# Recognition of an Acyl-ACP Thioesterase by a Nanobody

The surface covered by this nanobody lay on the acyl-ACP thioesterase of *Rhodothermus marinus*. It combined a loop bearing an acidic side chain, a neighbouring strand with nonpolar and polar groups, and a helix carrying both positive and negative charge.

Target sequence: MTTSLRWTETLRVRSFDVASDGLLSLPALAGYLQEAASRHATALEVAFLQVEGRPVFWVLHQLRLQLHRRPAWAETVHVDTWPCGHRGLRALRAYAVRDENGCLLAEGLSAWLLVDPVRRRPVRLPPEVLRLRGEATSPVPPETALPAVPEIPPRWSDTVRVRFSDLDRNGHANNTRYLAWLLDALPDTQRACSLQTLVITFRSEARLNDPVVVESWPLEPNRLRHRFTHSTDRQLLAEALTVWAASN

Starting nanobody: QVQLVESGGGLVQPGGSLRLSCAASGFPVSTKTTGWFRQDPGKEREFVAALRGVTGVEAYADSVKGRFTISRDNAKNTLYLQMNNPKPEDTAVYYCARYNGLGYPTDPSGYDYWGQGTQVTVSS

Co-folded model of the target and the binder:
């Protein structure tokens, strides 16, 4: 296995990776990106880090996606990923997903924090990370703040409970589950539109049995603002912006 | 196949110096992290130093910082440990090892290939 700063995974879209329309689901796409990032971090020997002798952990802060076409079940796709710099405490990683003909299916940028779990704080990126020289450019715009949540009741709201099957190896809800909850909280007519852009920012972790309120507001034609809060203490868990094409 | 062969051990006086070598084969030291551990009889292997393959970042146990220096020669595919100002407490069998990427670099369980070891004895 080479240790280059550009990593490629070749995948076949599996039958359980598709939504009811037979096309790759948004949660599964995010899973492909997260797995490719994890494998590349392992190959670069930065998946397991210590600062001052203490273990520190990668935490996804923001994921931004531009979506062009959802591949069908059994299609072969190529996921490219590379580190593309850092900004303050955040390590940046880019993605491009192509079909076998080289046509772009999706592109993205993720921002990662390295967190000291004892102090519950982000730490400065260590030299093992800072010295990784990747491409300076991202296929999508740089990380930005999300627009303010409107000061009106949400148009759509749903409450979900974190299930055992939602948990990752750290005992918290898998980040890709937030994408499923987002889509599940929307009406069929909205889901029938083509999702073009997703920006999601993760603020706090959700644990087994946590009640998560998912709220959505229209901002402009074809844009929605989303918020995920813990129902009991109102802690902000995540927030998102989605941009949709006009209805099919 | 992956192999690591240490050499350069022996007797050294306190305040002197000794250089250990680890000839690696089956992988390039320029892209894979390699390190040095040491072990007293009946004890666990103890982290000494590691050199990151891709980035060249050096890491040292607190007990050897400022006295030992890890380095490599990519052309010879060889890792070195320069032991300056050794103390009697540095007496041990020294092992070269390759990091597996799936554990912490200071933990022996993070390493998948080990050399045979070379004895270093620091006279008291």
């Amino acid at each position: 296995m080479t240790t280059s700063l550009r990593w490629t995974e070749t995948l076949r879209v599996r039958s359980f990776d598709v939504a009811s329309d037979g096309l790759l689901s948004l949660p599964a796409l995010a899973g492909y990106l997260q797995e490719a990032a994890s494998r590349h971090a392992t190959a670069l020997e930065v998946a397991f880090l210590q600062v001052e002798g203490r273990p520190v952990f990668w935490v996804l802060h923001q994921l931004r996606l531009q979506l062009h076409r959802r591949p069908a079940w059994a299609e072969t796709v190529h996921v490219d990923t590379w580190p593309c710099g850092h900004r303050g405490l955040r390590a940046l990683r880019a993605y491009a997903v192509r079909d076998e003909n080289g046509c772009l299916l999706a592109e993205g940028l993720s921002a990662w924090l390295l967190v000291d779990p004892v102090r519950r704080r982000p730490v400065r990126l260590p030299p093992e990370v800072l010295r990784l020289r990747g491409e300076a450019t991202s296929p999508v715009p740089p990380e930005t703040a999300l627009p303010a949540v409107p000061e009106i009741p949400p148009r759509w709201s749903d409450t979900v409970r974190v299930r055992f099957s939602d948990l990752d190896r750290n005992g918290h809800a898998n980040n890709t589950r937030y994408l499923a909850w987002l889509l599940d909280a929307l009406p069929d007519t909205q889901r029938a539109c083509s999702l073009q852009t997703l920006v999601i920012t993760f603020r706090s972790e959700a644990r087994l049995n946590d009640p998560v309120v998912v709220e959505s507001w229209p901002l402009e034609p074809n844009r929605l603002r989303h918020r995920f809060t813990h129902s009991t203490d109102r802690q902000l868990l995540a927030e998102a912006l989605t941009v949709w094409a006009a209805s099919n | 196949q992956v192999q690591l062969v240490e050499s350069g051990g022996g007797l050294v006086q306190p305040g002197g110096s000794l250089r250990l070598s680890c000839a690696a084969s089956g992988f390039p030291v320029s892209t894979k992290t390699t390190g040095w551990f040491r072990q007293d009889p009946g004890k666990e292997r103890e982290f000494v130093a590691a050199l990151r393959g891709v980035t060249g970042v050096e890491a040292y146990a607190d007990s050897v910082k400022g006295r030992f220096t890890i380095s490599r020669d990519n052309a010879k595919n060889t890792l070195y440990l320069q032991m300056n100002n050794p103390k009697p407490e540095d007496t041990a069998v020294y092992y070269c090892a390759r990091y597996n990427g799936l554990g912490y670099p200071t933990d022996p369980s993070g390493y998948d290939y080990w050399g045979q070891g070379t004895q270093v004895t620091v006279s008291s």

Numbering runs sequentially along each chain and follows no antibody scheme. All structures and binding outcomes were computational predictions, and none was measured.

At the outset, the nanobody's three binding loops (CDR1, CDR2 and CDR3) converged on target Glu45. CDR2 also covered the target helix around Glu128 and Arg131, while CDR3 lay against the strand from Phe48 to Gln50. Each candidate was made from the current lead, the best design so far, and compared with it.

## Pro105Ile

Pro105 in CDR3 only grazed target Phe48 and Gln50. The Pro105Ile candidate was predicted to bind more strongly and became the current lead. Isoleucine merely brushed Gln50, so the contacts did not explain the gain. Relief of proline's backbone constraint was one possibility.

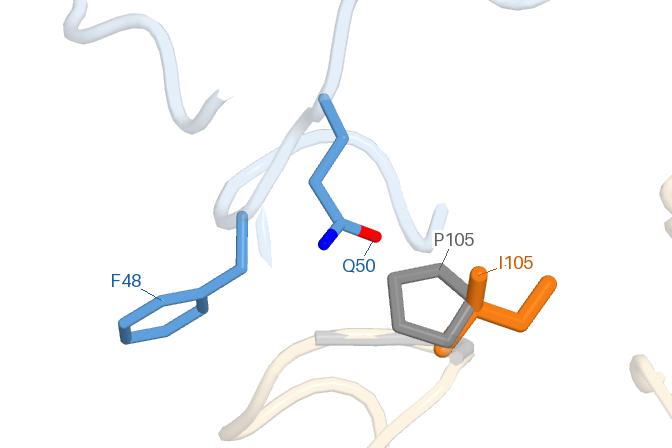
Pro105Ile is shown with the old side chain in gray, the new one in orange, and target Phe48 and Gln50 in blue. Here and below, any dashes link polar atoms that lie close in one sampled model; the text counts only contacts that most of the models share.

## Leu102Pro

Leu102 in CDR3 rested against Thr42 in a target helix. All told, the proline candidate was expected to bind far more weakly, and leucine stayed. Proline lay against target Phe48 instead, and its ring, which restricts the backbone, may have distorted the loop.

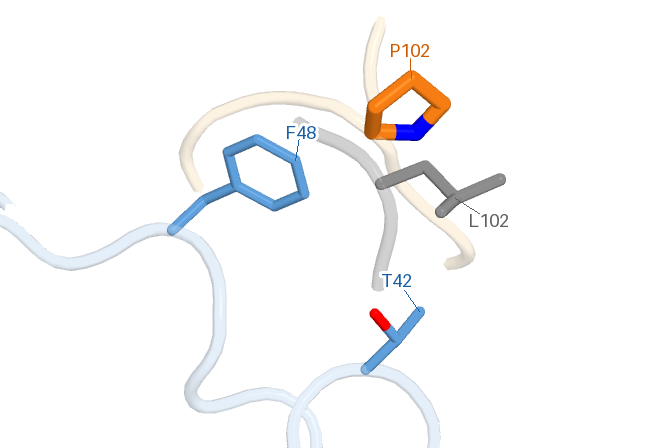
Leu102Pro is shown beside target Thr42 and Phe48.

## Arg52Asn

Arg52 in CDR2 hydrogen-bonded to the backbone of target Glu45 and lay against Glu128, forming a salt bridge. The asparagine replacement was computed to be unfavorable and was dropped. Only a faint contact with Glu45 remained, probably because a short, neutral amide could neither span the gap nor pair with the charge.

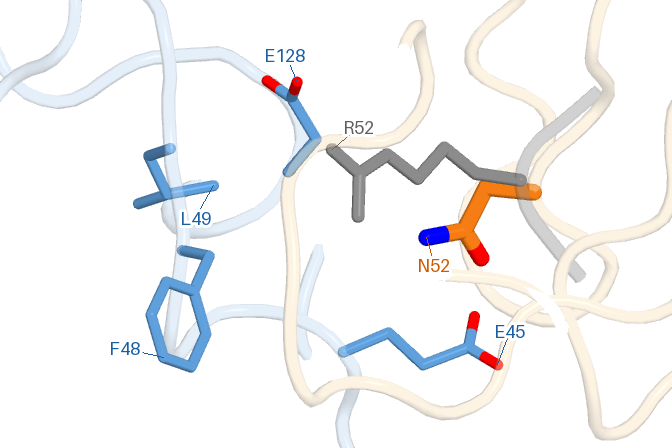
Arg52Asn is shown with target Glu45, Phe48, Leu49 and Glu128.

## Thr55Arg, Tyr99Phe and Leu102Ala

Thr55 in CDR2 nestled against target Glu128, Arg131 and Leu132, its backbone hydrogen-bonded to Arg131. In CDR3, Tyr99 met target Glu45 and Leu102 met Thr42. When the replacements were modeled together, the complex was greatly destabilized, and none was kept. The nanobody could not be placed reliably, and this candidate alone could not apportion the blame.

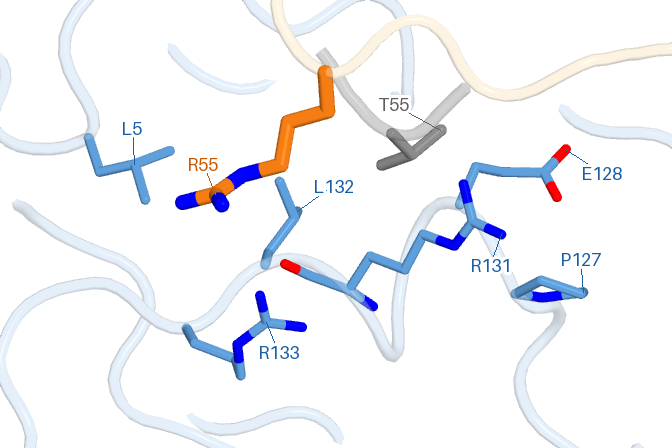
Thr55Arg is shown among target residues including Glu128, Arg131 and Leu132.

## Val54Leu

Val54 in CDR2 scarcely reached target Leu132. In the model, the leucine candidate seemed to bind more strongly, and it became the current lead. Leu54 settled against target Leu44 and Leu132, suggesting that its extra length buried nonpolar surface beyond valine's reach.

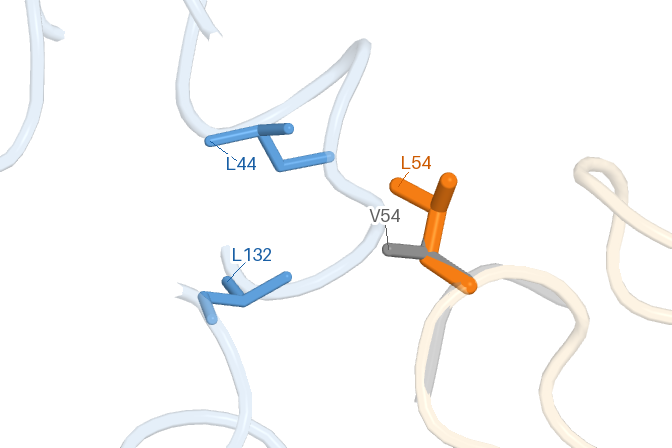
Val54Leu is shown beside target Leu44 and Leu132.

## Gly110Ser

Gly110 in CDR3 had no lasting contact with the target. The serine candidate was predicted to bind about as strongly as the current lead, which was retained. Serine made no consistent contact either, so its hydroxyl presumably had little bearing on the interface.

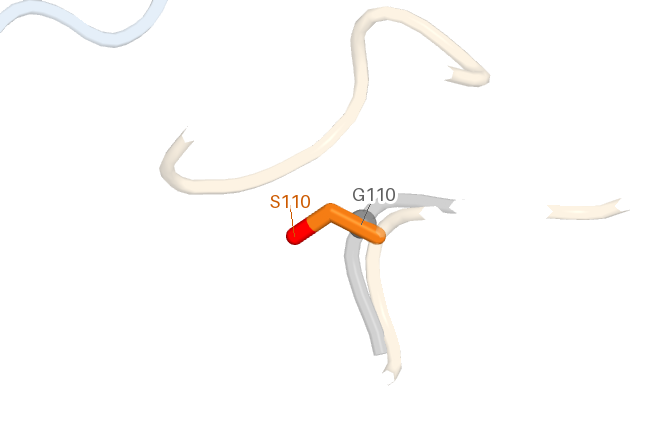
Gly110Ser is shown with no target residue near enough to draw.

## Val57Glu

Val57 in CDR2 lay on the target helix at Pro127, Glu128 and Arg131. Glutamate was computed to be unfavorable here, and valine stayed. The new side chain kept those contacts and even added a salt bridge to Arg131. The cost of stripping water from a carboxylate, or repulsion from Glu128, may have outweighed that pairing.

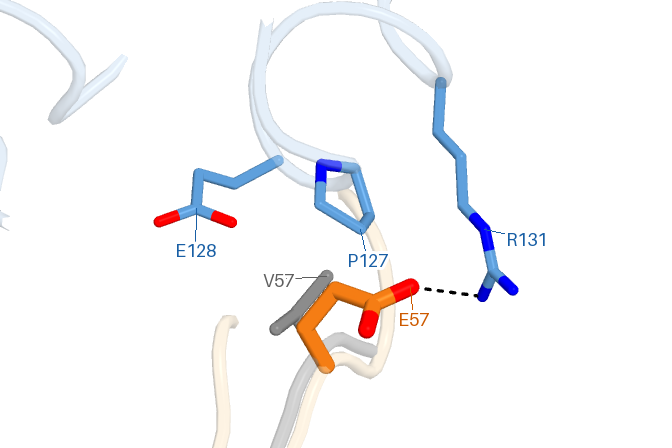
Val57Glu is shown with target Pro127, Glu128 and Arg131.

## Leu102Phe

Leu102 of the current lead still leaned on target Thr42. When phenylalanine was modeled there, the stability of the complex was essentially unaffected, and leucine was retained. The ring met target Phe48 instead, perhaps an even exchange. Proline had made the same switch of partners, which pointed to backbone geometry as the source of its penalty.

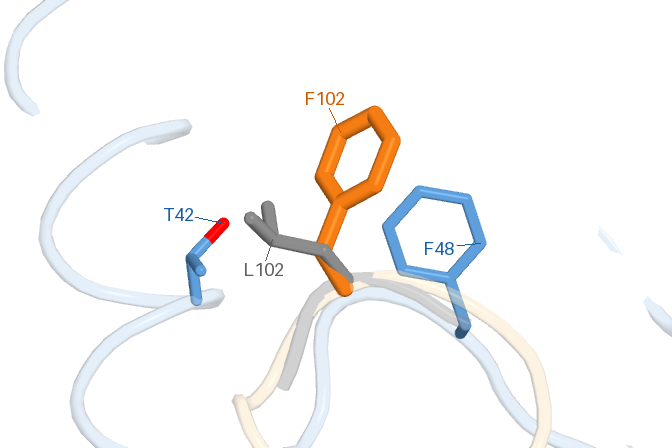
Leu102Phe is shown beside target Thr42 and Phe48.

## Thr55Arg

Thr55, set against target Glu128, Arg131 and Leu132, was now replaced alone. The arginine candidate was predicted to bind far less strongly and was discarded. No dependable arrangement of the complex emerged. A long cation probably crowded this site and repelled Arg131, and this replacement could by itself have accounted for the earlier loss in combination with Tyr99Phe and Leu102Ala.

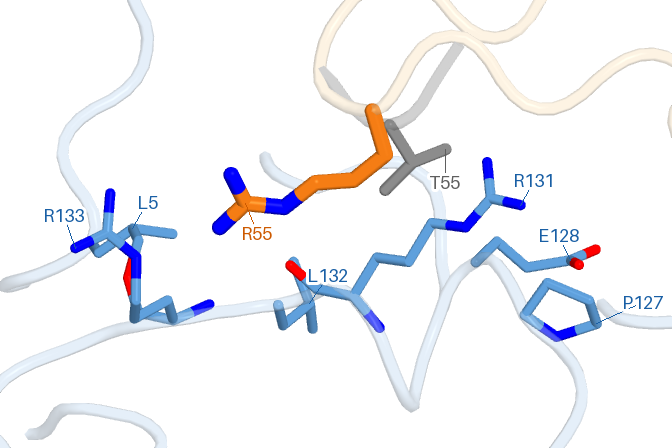
Thr55Arg is shown with nearby target residues, including Pro127, Glu128, Arg131 and Leu132.

## Leu54Val, Gly103Ser and Thr106Gly

Leu54 rested on target Leu44 and Leu132. In CDR3, Gly103 skimmed target Phe48 and Thr106 hydrogen-bonded to Gln50. All told, the candidate was expected to bind much more weakly, and the current lead stood. Val54 hardly reached Leu132, Ser103 still skimmed Phe48, and Gly106 lost hold of Gln50. Undoing the earlier gain at position 54 probably contributed, as the missing hydrogen bond may have.

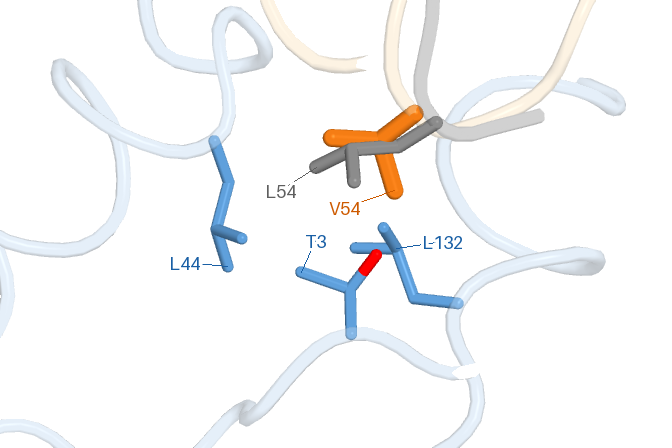
Leu54Val is shown with target Thr3, Leu44 and Leu132.

## Arg52Ser

Arg52 linked the backbone of target Glu45 to the side chain of Glu128. Serine was computed to be strongly unfavorable and was not adopted. The model gave no trustworthy binding geometry. Together with the asparagine result, this suggested that polarity could not substitute for arginine's reach and charge.

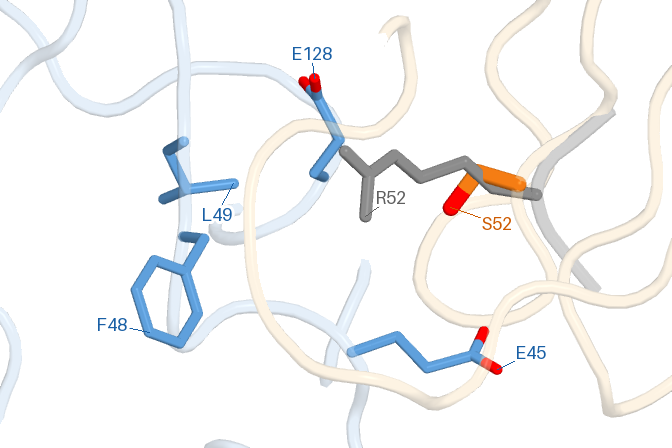
Arg52Ser is laid onto the earlier design's pose, beside target Glu45, Phe48, Leu49 and Glu128.

## Thr31Glu, Asn100Ser and Gly101Ala

The old residues made only glancing contacts: Thr31 in CDR1 with target Glu45, Asn100 in CDR3 with target Thr42, and neighbouring Gly101 with target Thr42, Ala47 and Phe48. When the replacements were modeled, the complex was stabilized, and all three passed into the current lead.

Ala101 pressed against Thr42 and Glu45. Glu31 lightly touched target Met1, Thr3 and Glu45, while Ser100 had no persistent partner. Elsewhere, nanobody Leu54 gained contact with Thr3. Alanine's methyl group plausibly filled a small gap, but no candidate isolated its contribution.

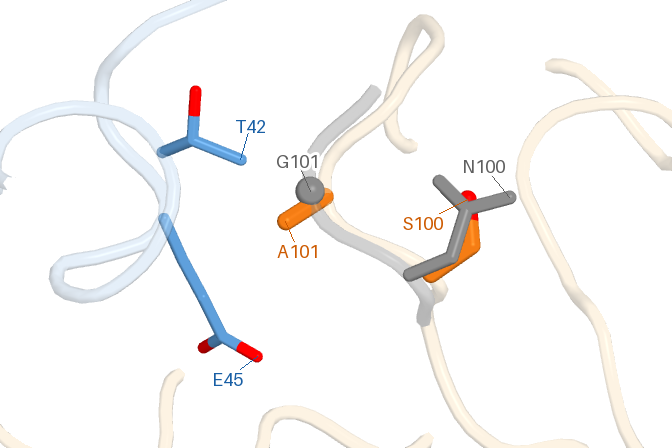
Gly101Ala and Asn100Ser are shown with target Thr42 and Glu45.

## Thr33Pro, Leu102Ala and Tyr104Asn

Thr33 in CDR1 hydrogen-bonded to target Glu45 through both backbone and side chain. Leu102 by now only brushed target Thr42 and Phe48, whereas Tyr104 in CDR3 covered target Phe48, Leu49, Gln50 and Pro55. The candidate was predicted to bind far less strongly and was set aside.

Its position on the target was uncertain. Proline lacks threonine's backbone NH and hydroxyl, and asparagine lacks tyrosine's broad ring, so several losses may have combined.

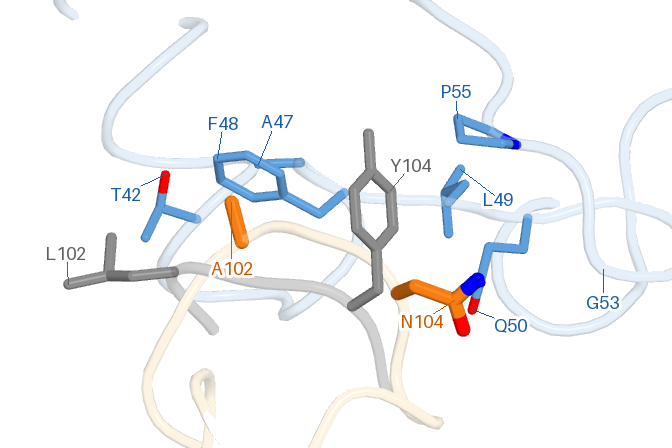
Tyr104Asn and Leu102Ala are laid onto the earlier design's pose, near target residues including Thr42, Phe48, Gln50 and Pro55.

## Leu54Val, Leu102Phe and Gly103Ser

Leu54 now lay against target Thr3, Leu44 and Leu132. Leu102 grazed target Thr42 and Phe48, and Gly103 grazed Phe48. Overall, the candidate was expected to bind more weakly and was not kept. Phe102 rested on Thr42 and Ser103 remained marginal, while Val54 retained only a trace of contact with Leu132. The shortening at position 54 was the likeliest cause, given the earlier result for Val54Leu alone.

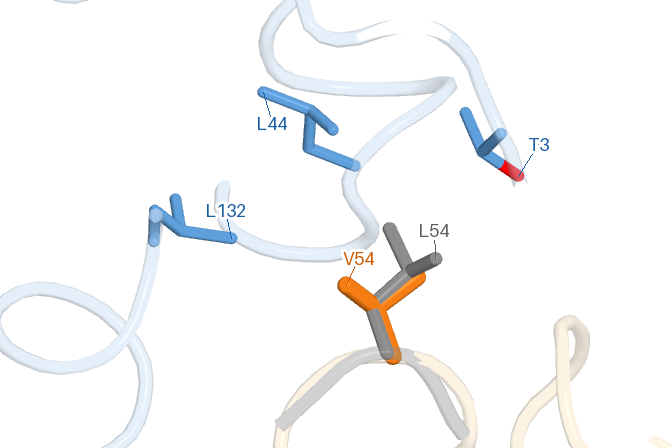
Leu54Val is shown beside target Thr3, Leu44 and Leu132.

## Tyr104Glu

Tyr104 spread across target Phe48, Leu49, Gln50 and Pro55. Glutamate was computed to be highly unfavorable, and tyrosine stayed. Glu104 hydrogen-bonded to Gln50 and still met Pro55, but gave up Phe48 and Leu49. A new polar bond apparently could not repay the loss of an aromatic face on this largely nonpolar patch.

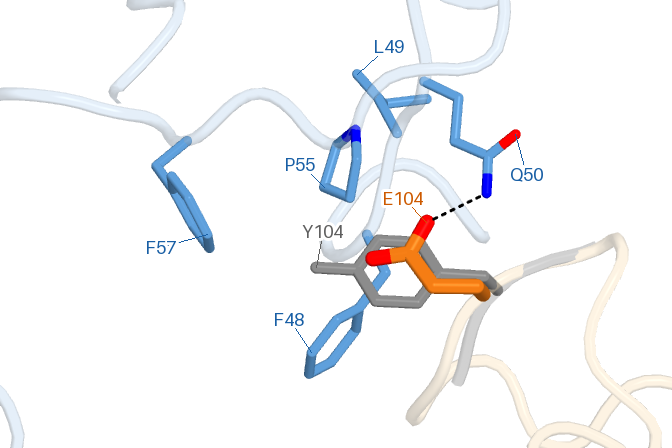
Tyr104Glu is shown with target Phe48, Leu49, Gln50, Pro55 and Phe57.

## Ile105Phe

Ile105 made only slight contact with target Gln50. When phenylalanine was modeled, the complex was destabilized, so isoleucine remained. The local contact was just as slight, but nanobody Arg52 lost its salt bridge to target Glu128, while nanobody Glu31 gained a hydrogen bond to the backbone of target Thr2. The bulkier ring may have shifted how the nanobody sat.

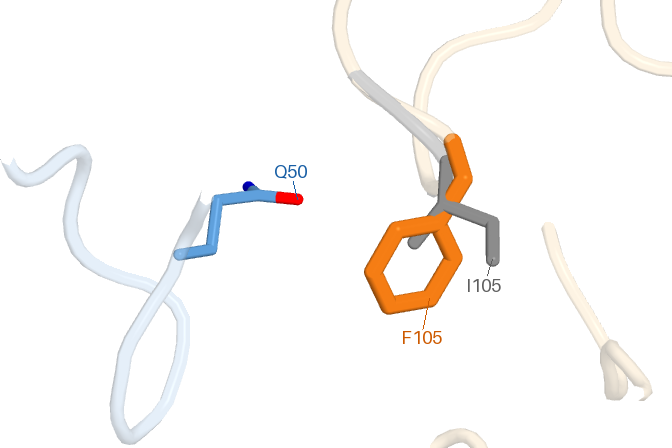
Ile105Phe is shown beside target Gln50.

## Lys32Tyr

Lys32 in CDR1 formed a salt bridge with target Glu45. In the model, the tyrosine candidate seemed to bind far less strongly, and lysine was kept. Tyrosine scarcely met Glu45, and the loss of charge pairing was the probable reason.

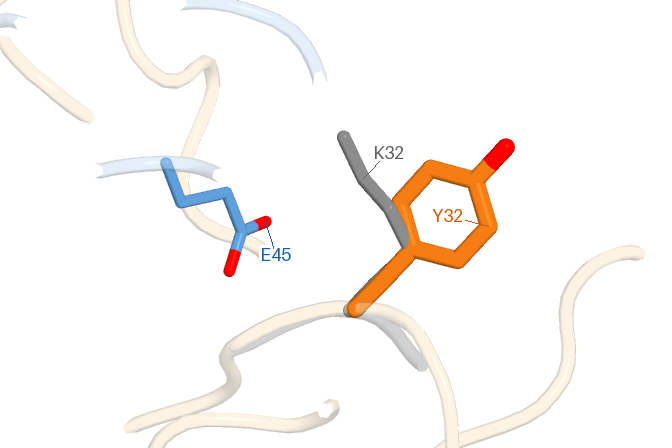
Lys32Tyr is shown beside target Glu45.

## The final design

The best design overall carried Thr31Glu, Val54Leu, Asn100Ser, Gly101Ala and Pro105Ile. It was predicted to bind far better than the starting nanobody, and its interface was modeled with confidence.

Final nanobody: QVQLVESGGGLVQPGGSLRLSCAASGFPVSEKTTGWFRQDPGKEREFVAALRGLTGVEAYADSVKGRFTISRDNAKNTLYLQMNNPKPEDTAVYYCARYSALGYITDPSGYDYWGQGTQVTVSS

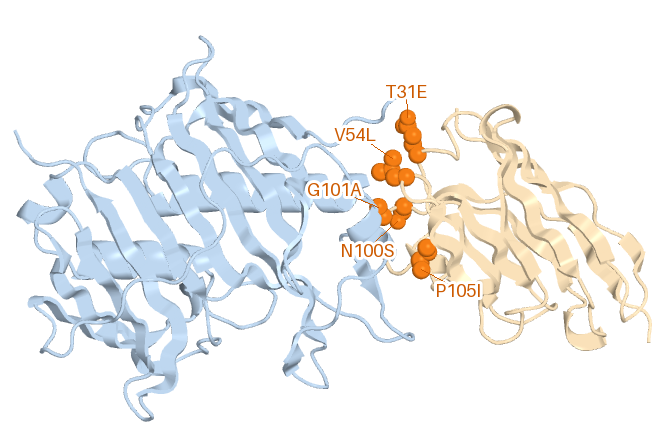
The whole final complex is shown with the target in pale blue, the nanobody in pale orange, and side chains that differ from the start as orange spheres.

## What the target asked of a binder

The predictions favored surrounding target Glu45 with complementary groups: a positive charge at nanobody Lys32, hydrogen-bond donors at Thr33, and close packing from Tyr99 and a small Ala101. The long, cationic Arg52 tied that site to target Glu128. Of these positions, only 32 and 52 were tested singly.

Around the target helix, they favored a compact threonine at nanobody position 55, a nonpolar valine at 57, and a leucine at 54 long enough to reach target Leu44 and Leu132. Along the strand, they favored the aromatic ring of nanobody Tyr104, with Thr106 bonded to target Gln50 and isoleucine preferred to proline or phenylalanine at 105. Phenylalanine at 102 and serine at 110 were tolerated.

The models argued against removing the positive charges at nanobody positions 32 and 52, shortening 54, and placing arginine at 55 or proline at 102. They also disfavored glutamate at 57 or 104, where a new salt bridge or hydrogen bond came with weaker predicted binding.